How can a small protein grip a surface where greasy side chains lie among negative charges? Covering a hydrophobic group is generally favorable, but taking water away from a carboxylate is costly unless a polar partner replaces it. This site, on a ubiquitin-like domain-containing protein from Peronosporaceae, presents both kinds of group.

The target sequence is: MPQPVLNLGSLAAASKDDAGKRGEESKFDHAMALQEEPIQITFLLPDDSTVSNEFKKGHTIAVLKAFLENEYDLNQEETELCLDGTVLLDPFSLTDFPCVLESSAIDIQVRHHSSDDAKSRK

The starting design is a helical minibinder of 90 residues: SEEEREREREFERLVEEWIEEVEELMERKEAPEELREEGREFLRELIPIALYYFKKYPTEAIKKLIGSFRRKTLFFIMMRLRAYRAKAAQ

The two are predicted to dock like this:
Amino acid sequence: MPQPVLNLGSLAAASKDDAGKRGEESKFDHAMALQEEPIQITFLLPDDSTVSNEFKKGHTIAVLKAFLENEYDLNQEETELCLDGTVLLDPFSLTDFPCVLESSAIDIQVRHHSSDDAKSRK
Amino acid sequence: SEEEREREREFERLVEEWIEEVEELMERKEAPEELREEGREFLRELIPIALYYFKKYPTEAIKKLIGSFRRKTLFFIMMRLRAYRAKAAQ
């Protein structure tokens, strides 16, 4: 059974110039608010341990790596972060990933060269 | 190779679209010249970074990165415009 859908946003598209301008400012306001939204990130470290911290969705991957370097001594250039199998490049922000937009918590996999070297030592 | 040349053309097209979108926004919003120059400086910083990753990562990753840089550049410009307008309203 189809539900009636009242979609005032799509009705605004009928006036392309005006709808575009109002939609653009509304999208910017939403993006501003999103930047400040908290998100709990659990890092899955190479030694199978986990660490967690609260970030903002506007933070970049570089900020996450800086946190790991400052708090857990993981060199940023030797650290690779992955979300659901996707390698996270330093310039991305968390808002670049759709799963982050609707989440209050995510897990990020950490890969690190020095951990592998430590495991190799006797 | 023909695949590498096509990849390079796609990269150039994405960068050109990015630049055009930034200039269009600044014109449409009637950004003051100082802010327009800040937007162009932001582009000049990010494009070499995109090229660095283009040389190291596959095409799919680069499309996502350029999309991210486009959103960041537009967001930067809107943020600067919002601050400018708020100060002018005092």
């Amino acid at each position: 059974m189809p539900q009636p859908v009242l979609n005032l946003g799509s009705l605004a598209a009928a006036s392309k110039d005006d709808a575009g301008k109002r939609g653009e400012e509304s999208k910017f306001d939403h993006a501003m608010a999103l930047q400040e939204e908290p998100i709990q990130i659990t890092f899955l470290l190479p030694d199978d341990s986990t660490v967690s911290n609260e970030f903002k969705k506007g933070h970049t991957i570089a900020v996450l790596k800086a946190f790991l370097e400052n708090e857990y001594d993981l060199n940023q250039e030797e650290t690779e972060l992955c979300l659901d199998g996707t390698v996270l490049l330093d310039p991305f922000s968390l808002t670049d990933f759709p799963c982050v937009l609707e989440s209050s918590a995510i897990d990020i996999q950490v890969r690190h060269h020095s951990s592998d070297d430590a495991k190799s030592r006797k | 190779s023909e695949e590498e040349r096509e990849r390079e053309r796609e990269f150039e097209r994405l960068v050109e679209e990015w630049i055009e979108e930034v200039e269009e926004l600044m014109e449409r919003k009637e950004a003051p010249e100082e802010l327009r120059e800040e937007g162009r400086e932001f582009l000049r910083e990010l494009i070499p970074i995109a090229l660095y990753y283009f040389k190291k990562y596959p095409t799919e990753a680069i499309k996502k990165l350029i999309g991210s840089f486009r959103r960041k550049t537009l967001f930067f410009i809107m943020m600067r415009l919002r601050a400018y307008r708020a100060k002018a309203a005092q």

All structures and binding changes described here are computed predictions, not laboratory measurements. Each mutant is made from, and compared with, the working design, meaning the best so far.

What happens if Lys72Glu reverses a charge on the binder's third helix, where lysine forms a salt bridge with target Asp96 and a hydrogen bond to the Pro91 backbone? The mutant is predicted to bind far worse. It cannot be placed reliably on the target, plausibly because glutamate supplies neither interaction and repels Asp96.

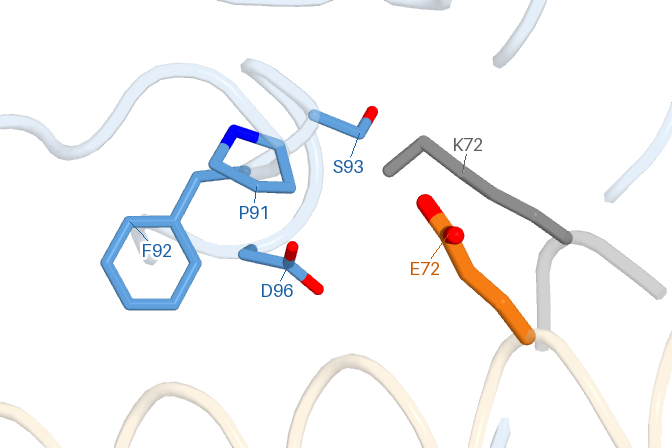
Lys72Glu, with the old side chain in gray, the new one in orange, and target Pro91, Phe92, Ser93 and Asp96 in blue. Each close-up shows one of several predicted models, with close polar atoms joined by dashes; the discussion ignores those that don't recur across predictions.

Farther along that helix, how does Arg82Asn fare, given that arginine pairs with target Glu25 and Asp29 and rests against Phe28? It is expected to reduce affinity. Asparagine still touches Phe28, so the missing salt bridges are the likely cost.

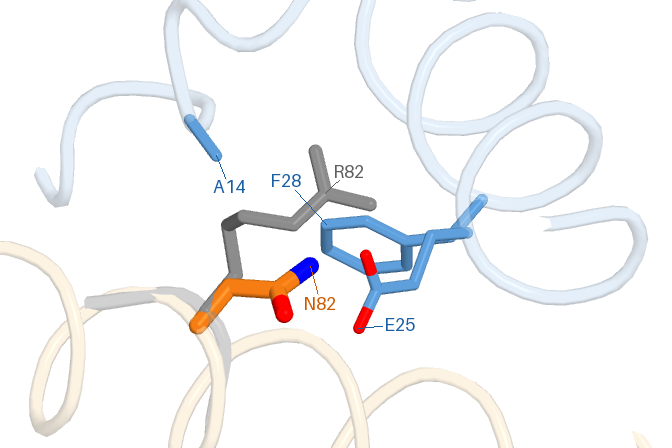
Arg82Asn near target Ala14, Glu25 and Phe28, with the old binder overlaid on the new pose.

What about Leu65Asp/Met79Leu, which replaces a third-helix leucine lying on target Pro91 and Phe92 and a methionine lying on Phe28? The modelled interface deteriorates sharply, and no dependable binding arrangement emerges. Burying a charge against the hydrophobic loop is a reasonable suspect, though the two substitutions cannot be separated.

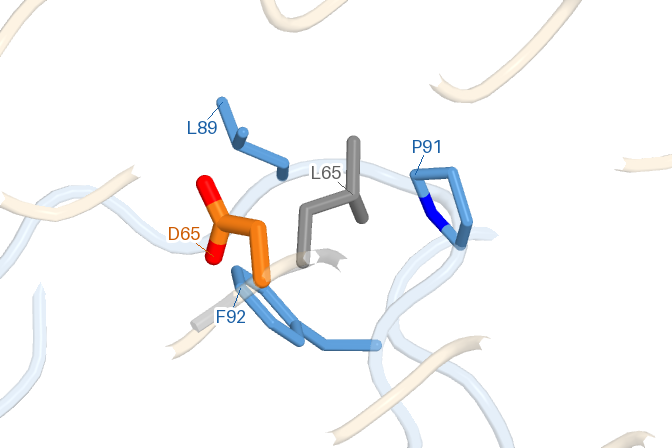
Leu65Asp near target Leu89, Pro91 and Phe92, with the mutant overlaid on the earlier pose.

Can a small, neutral side chain, introduced by Lys72Ser, stand in for the lysine that reaches target Pro91 and Asp96? Predicted binding is much worse, with no trustworthy pose. Since serine and glutamate both fare badly, losing lysine's reach and positive charge explains the results better than repulsion alone.

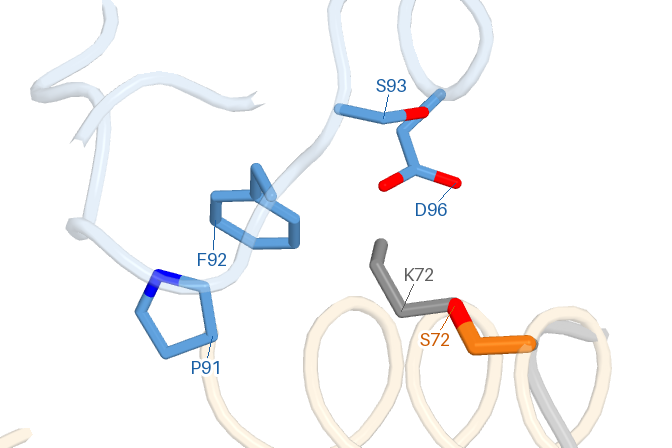
Lys72Ser near target Pro91, Phe92 and Asp96, with the mutant overlaid on the earlier pose.

What follows from Leu65Ala/Phe69Met, where the leucine covers target Pro91 and Phe92 and the phenylalanine, one turn away, meets Pro91? A large loss of affinity is expected. The binder shifts, bringing its Phe75 against target Leu11; Met69 still meets Pro91, but Ala65 reaches only Phe92. Thinner packing over the loop may be responsible, and either substitution could contribute.

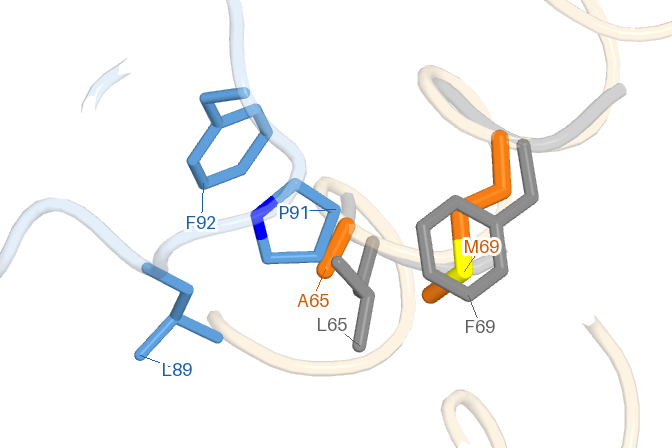
Leu65Ala/Phe69Met beside target Leu89, Pro91 and Phe92, with the old binder overlaid on the new pose.

How does the target respond to Phe75Leu, which removes a third-helix ring lying against its Phe28, Ala31, Met32 and Gln35? The mutant is predicted to bind better and becomes the working design. In a shifted pose, Leu75 touches Met32 and Gln35, binder Met79 gains Met32, and binder Lys72 loses its hydrogen bond to Pro91. The smaller side chain may let the helices settle together more comfortably.

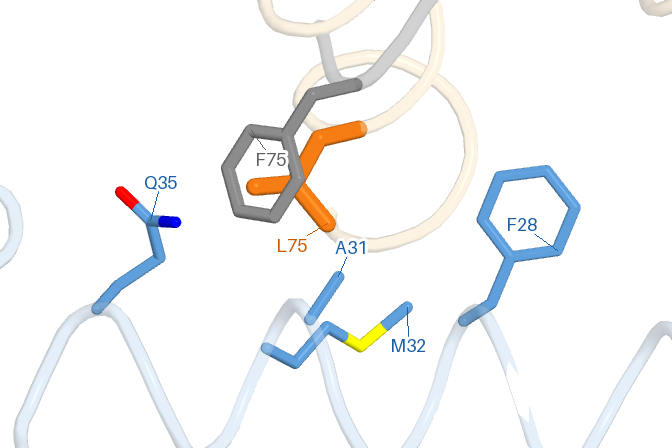
Phe75Leu among target Phe28, Ala31, Met32 and Gln35.

Binder Arg82 now touches target Met32 while pairing with Glu25 and Asp29, so what does Arg82Leu do? The modelled interface deteriorates. Leucine keeps the Met32 contact but forms no salt bridges, and binder Leu75 loses touch with Met32. As with asparagine, the missing positive charge seems to matter.

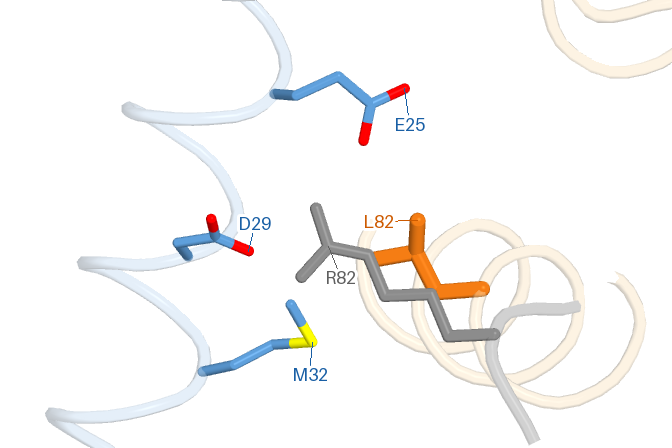
Arg82Leu beside target Glu25, Asp29 and Met32.

What if Lys64Val/Leu65Val puts valines in place of two neighbors that touch target Phe92, the leucine also covering Pro91? This is expected to reduce affinity greatly. Both valines meet Phe92, and binder Lys72 regains its bond to the Pro91 backbone, but position 65 no longer reaches that proline. Valine's short reach and modest helix preference could both contribute.

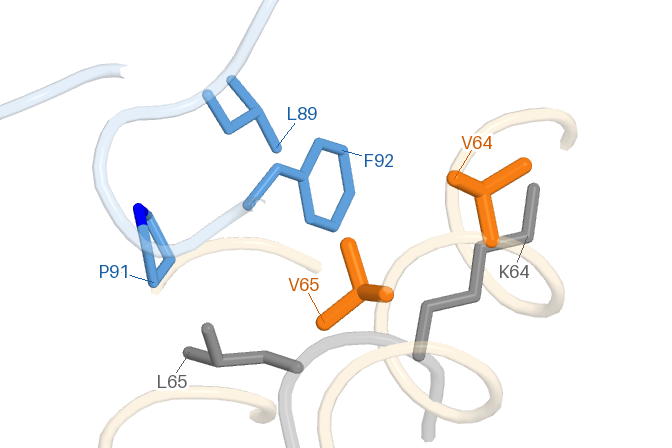
Lys64Val/Leu65Val opposite target Leu89, Pro91 and Phe92.

Early in the third helix, an alanine only grazes target Phe92; what comes of enlarging it with Ala61Leu? The modelled interface improves, and the substitution is carried forward. Leucine nestles against target Val87, Leu89 and Phe92. The added hydrophobic burial apparently outweighs the contacts lost as the pose shifts, those of binder Lys29 with target Glu25 and binder Leu75 with target Gln35.

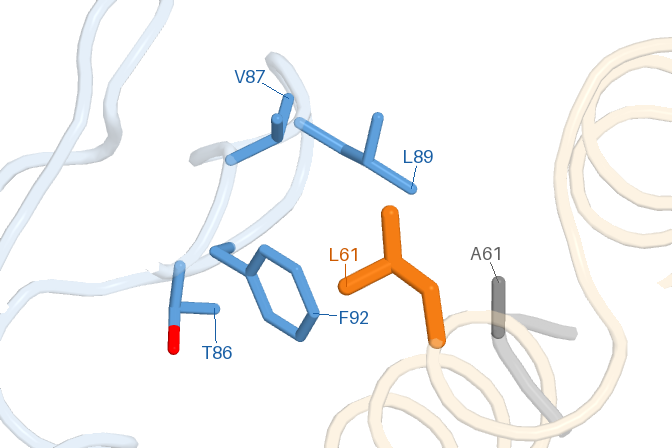
Ala61Leu with target Thr86, Val87, Leu89 and Phe92.

Does it matter if Tyr57Glu puts a charge in a binder loop, where tyrosine leans on target Leu89? Predicted binding is about the same, so tyrosine stays. Glutamate still touches Leu89 in an adjusted pose, suggesting that this contact needs no ring.

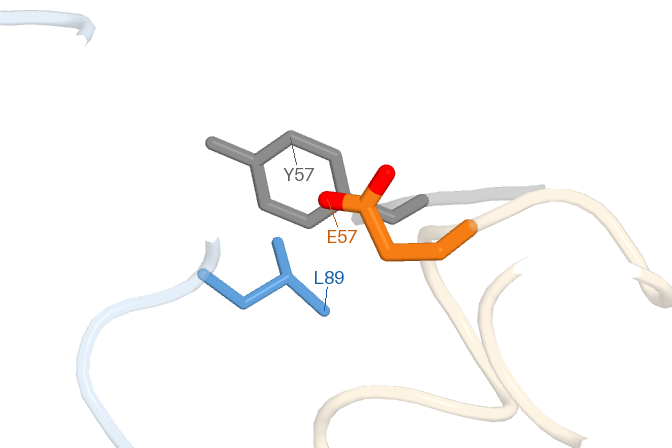
Tyr57Glu next to target Leu89.

What is the effect of Met78Leu, which exchanges a flexible third-helix side chain on target Phe28 for a branched one? Expected affinity hardly changes, and methionine is retained. The pose moves, but leucine also meets Phe28, probably offering a comparable nonpolar surface.

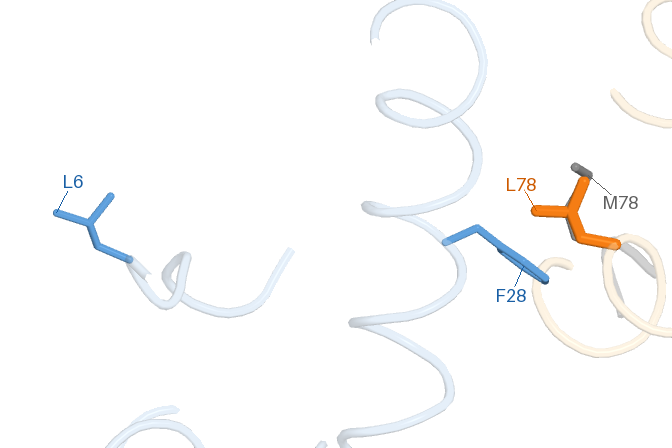
Met78Leu near target Leu6 and Phe28.

How about Leu65Gln/Arg82Glu, replacing both the leucine over target Pro91 and Phe92 and the arginine now paired with Asp29? The mutant is predicted to bind far worse, and its placement is uncertain. A polar amide facing the hydrophobic loop and an acid facing another acid are both plausible liabilities, in unknown proportion.

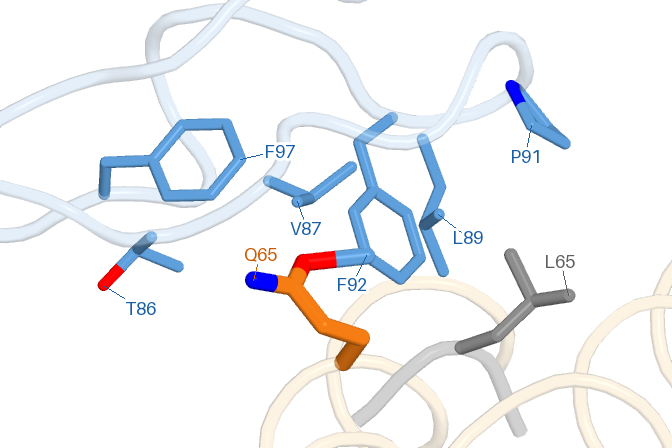
Leu65Gln with target residues including Leu89, Pro91 and Phe92.

On the first helix, where Lys29 currently has no consistent target partner, what does Lys29Phe bring? The modelled interface is about as good as before, and the working design stands. The ring meets target Lys21, Glu24 and Glu25, while a shift pairs binder Arg85 with Glu25. These added contacts do not explain the flat outcome.

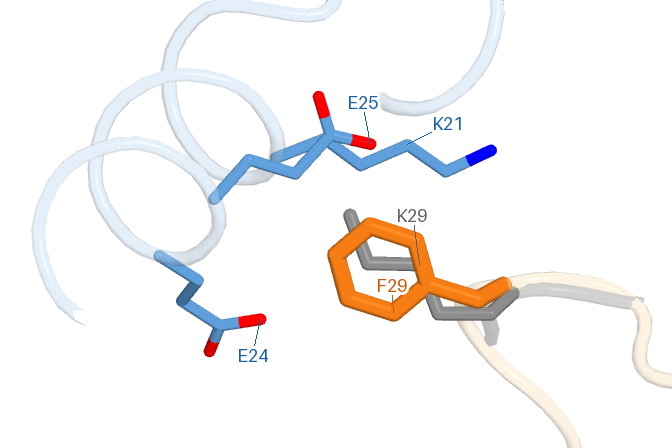
Lys29Phe near target Lys21, Glu24 and Glu25, with the old binder overlaid on the new pose.

What results from Lys64Met/Leu74Trp on the third helix, where lysine touches target Phe92 and leucine touches target Leu6? The pair is expected to enhance affinity and joins the working design. Met64 contacts target Thr86, Phe92 and Phe97, while Trp74 lies against Lys27 and Phe28 and hydrogen-bonds to Glu24. The pose shifts, and binder Lys72 loses a hydrogen bond to target Ser93. Methionine plausibly suits the aromatic patch, and tryptophan offers both a broad face and a hydrogen-bond donor, but neither can be credited alone.

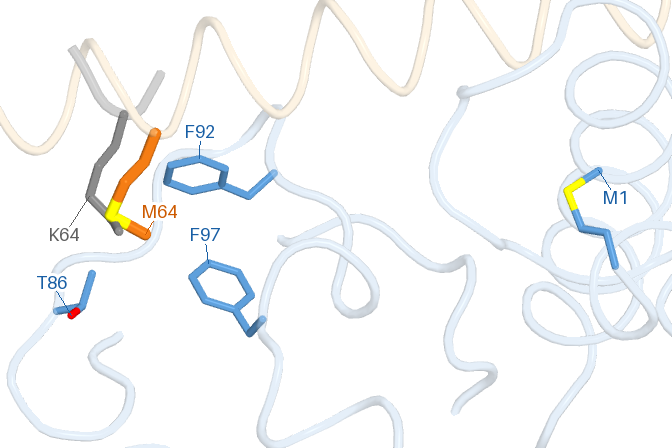
Lys64Met with target Met1, Thr86, Phe92 and Phe97.

With binder Lys29 now resting on target Glu24 and forming a salt bridge to it, what does Lys29Arg change? Predicted affinity stays roughly level, so lysine remains. Arginine pairs with both Glu24 and Glu25, and binder Met78 also reaches Glu24. An extra salt bridge may be worth little here because water competes for the charges.

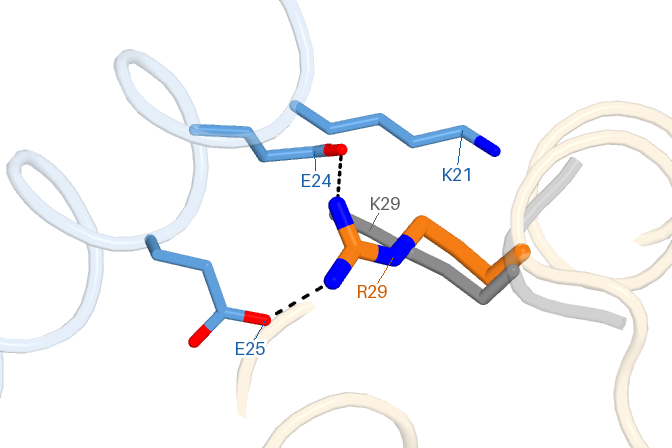
Lys29Arg facing target Lys21, Glu24 and Glu25.

How does Phe69Leu affect the binder's fit, given that the ring sits on target Pro91? The mutant is predicted to bind about equally well and is not adopted. Leucine only brushes Pro91, suggesting that close packing from this position is dispensable in this design.

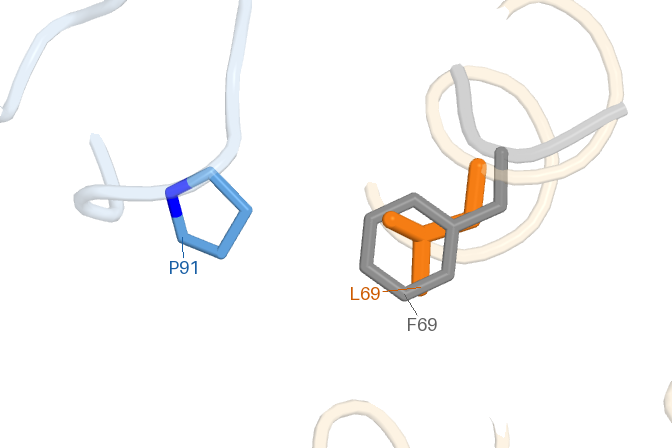
Phe69Leu beside target Pro91.

The best design overall carries Ala61Leu/Lys64Met/Leu74Trp/Phe75Leu and is predicted to bind far better than the start, with a confidently modelled interface. Its sequence is: SEEEREREREFERLVEEWIEEVEELMERKEAPEELREEGREFLRELIPIALYYFKKYPTELIKMLIGSFRRKTWLFIMMRLRAYRAKAAQ

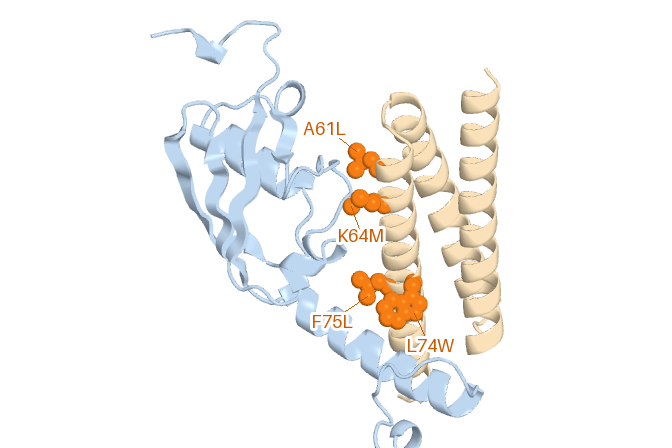
The final complex, with the target in pale blue, the binder in pale orange and the substituted side chains as orange spheres.

The predictions favor a binder whose third helix spans two hydrophobic patches. Over the target's loop around Leu89, Pro91 and Phe92, they favor substantial nonpolar side chains: binder Leu61, Met64 and Leu65. Every mutant that shortens Leu65 or makes it polar fares much worse, although each carries a second substitution. Around target Phe28 and Met32, they favor binder Trp74, Leu75, Met78 and Met79, with leucine preferred to phenylalanine at 75. Met64 and Trp74 are supported only as a pair.

The neighboring acids call for complementary partners: binder Arg82 for target Glu25 and Asp29, while binder Ser68 and Arg71 attend to target Asp96. Lys72 matters in the starting binder, though it is not among the final contacts. Binder positions 29, 57, 69 and 78 tolerate the replacements tried, without predicted gain. The changes to avoid, by these predictions, are removing the positive charge at 72 or 82 and, probably, thinning or charging the hydrophobic cover at 65.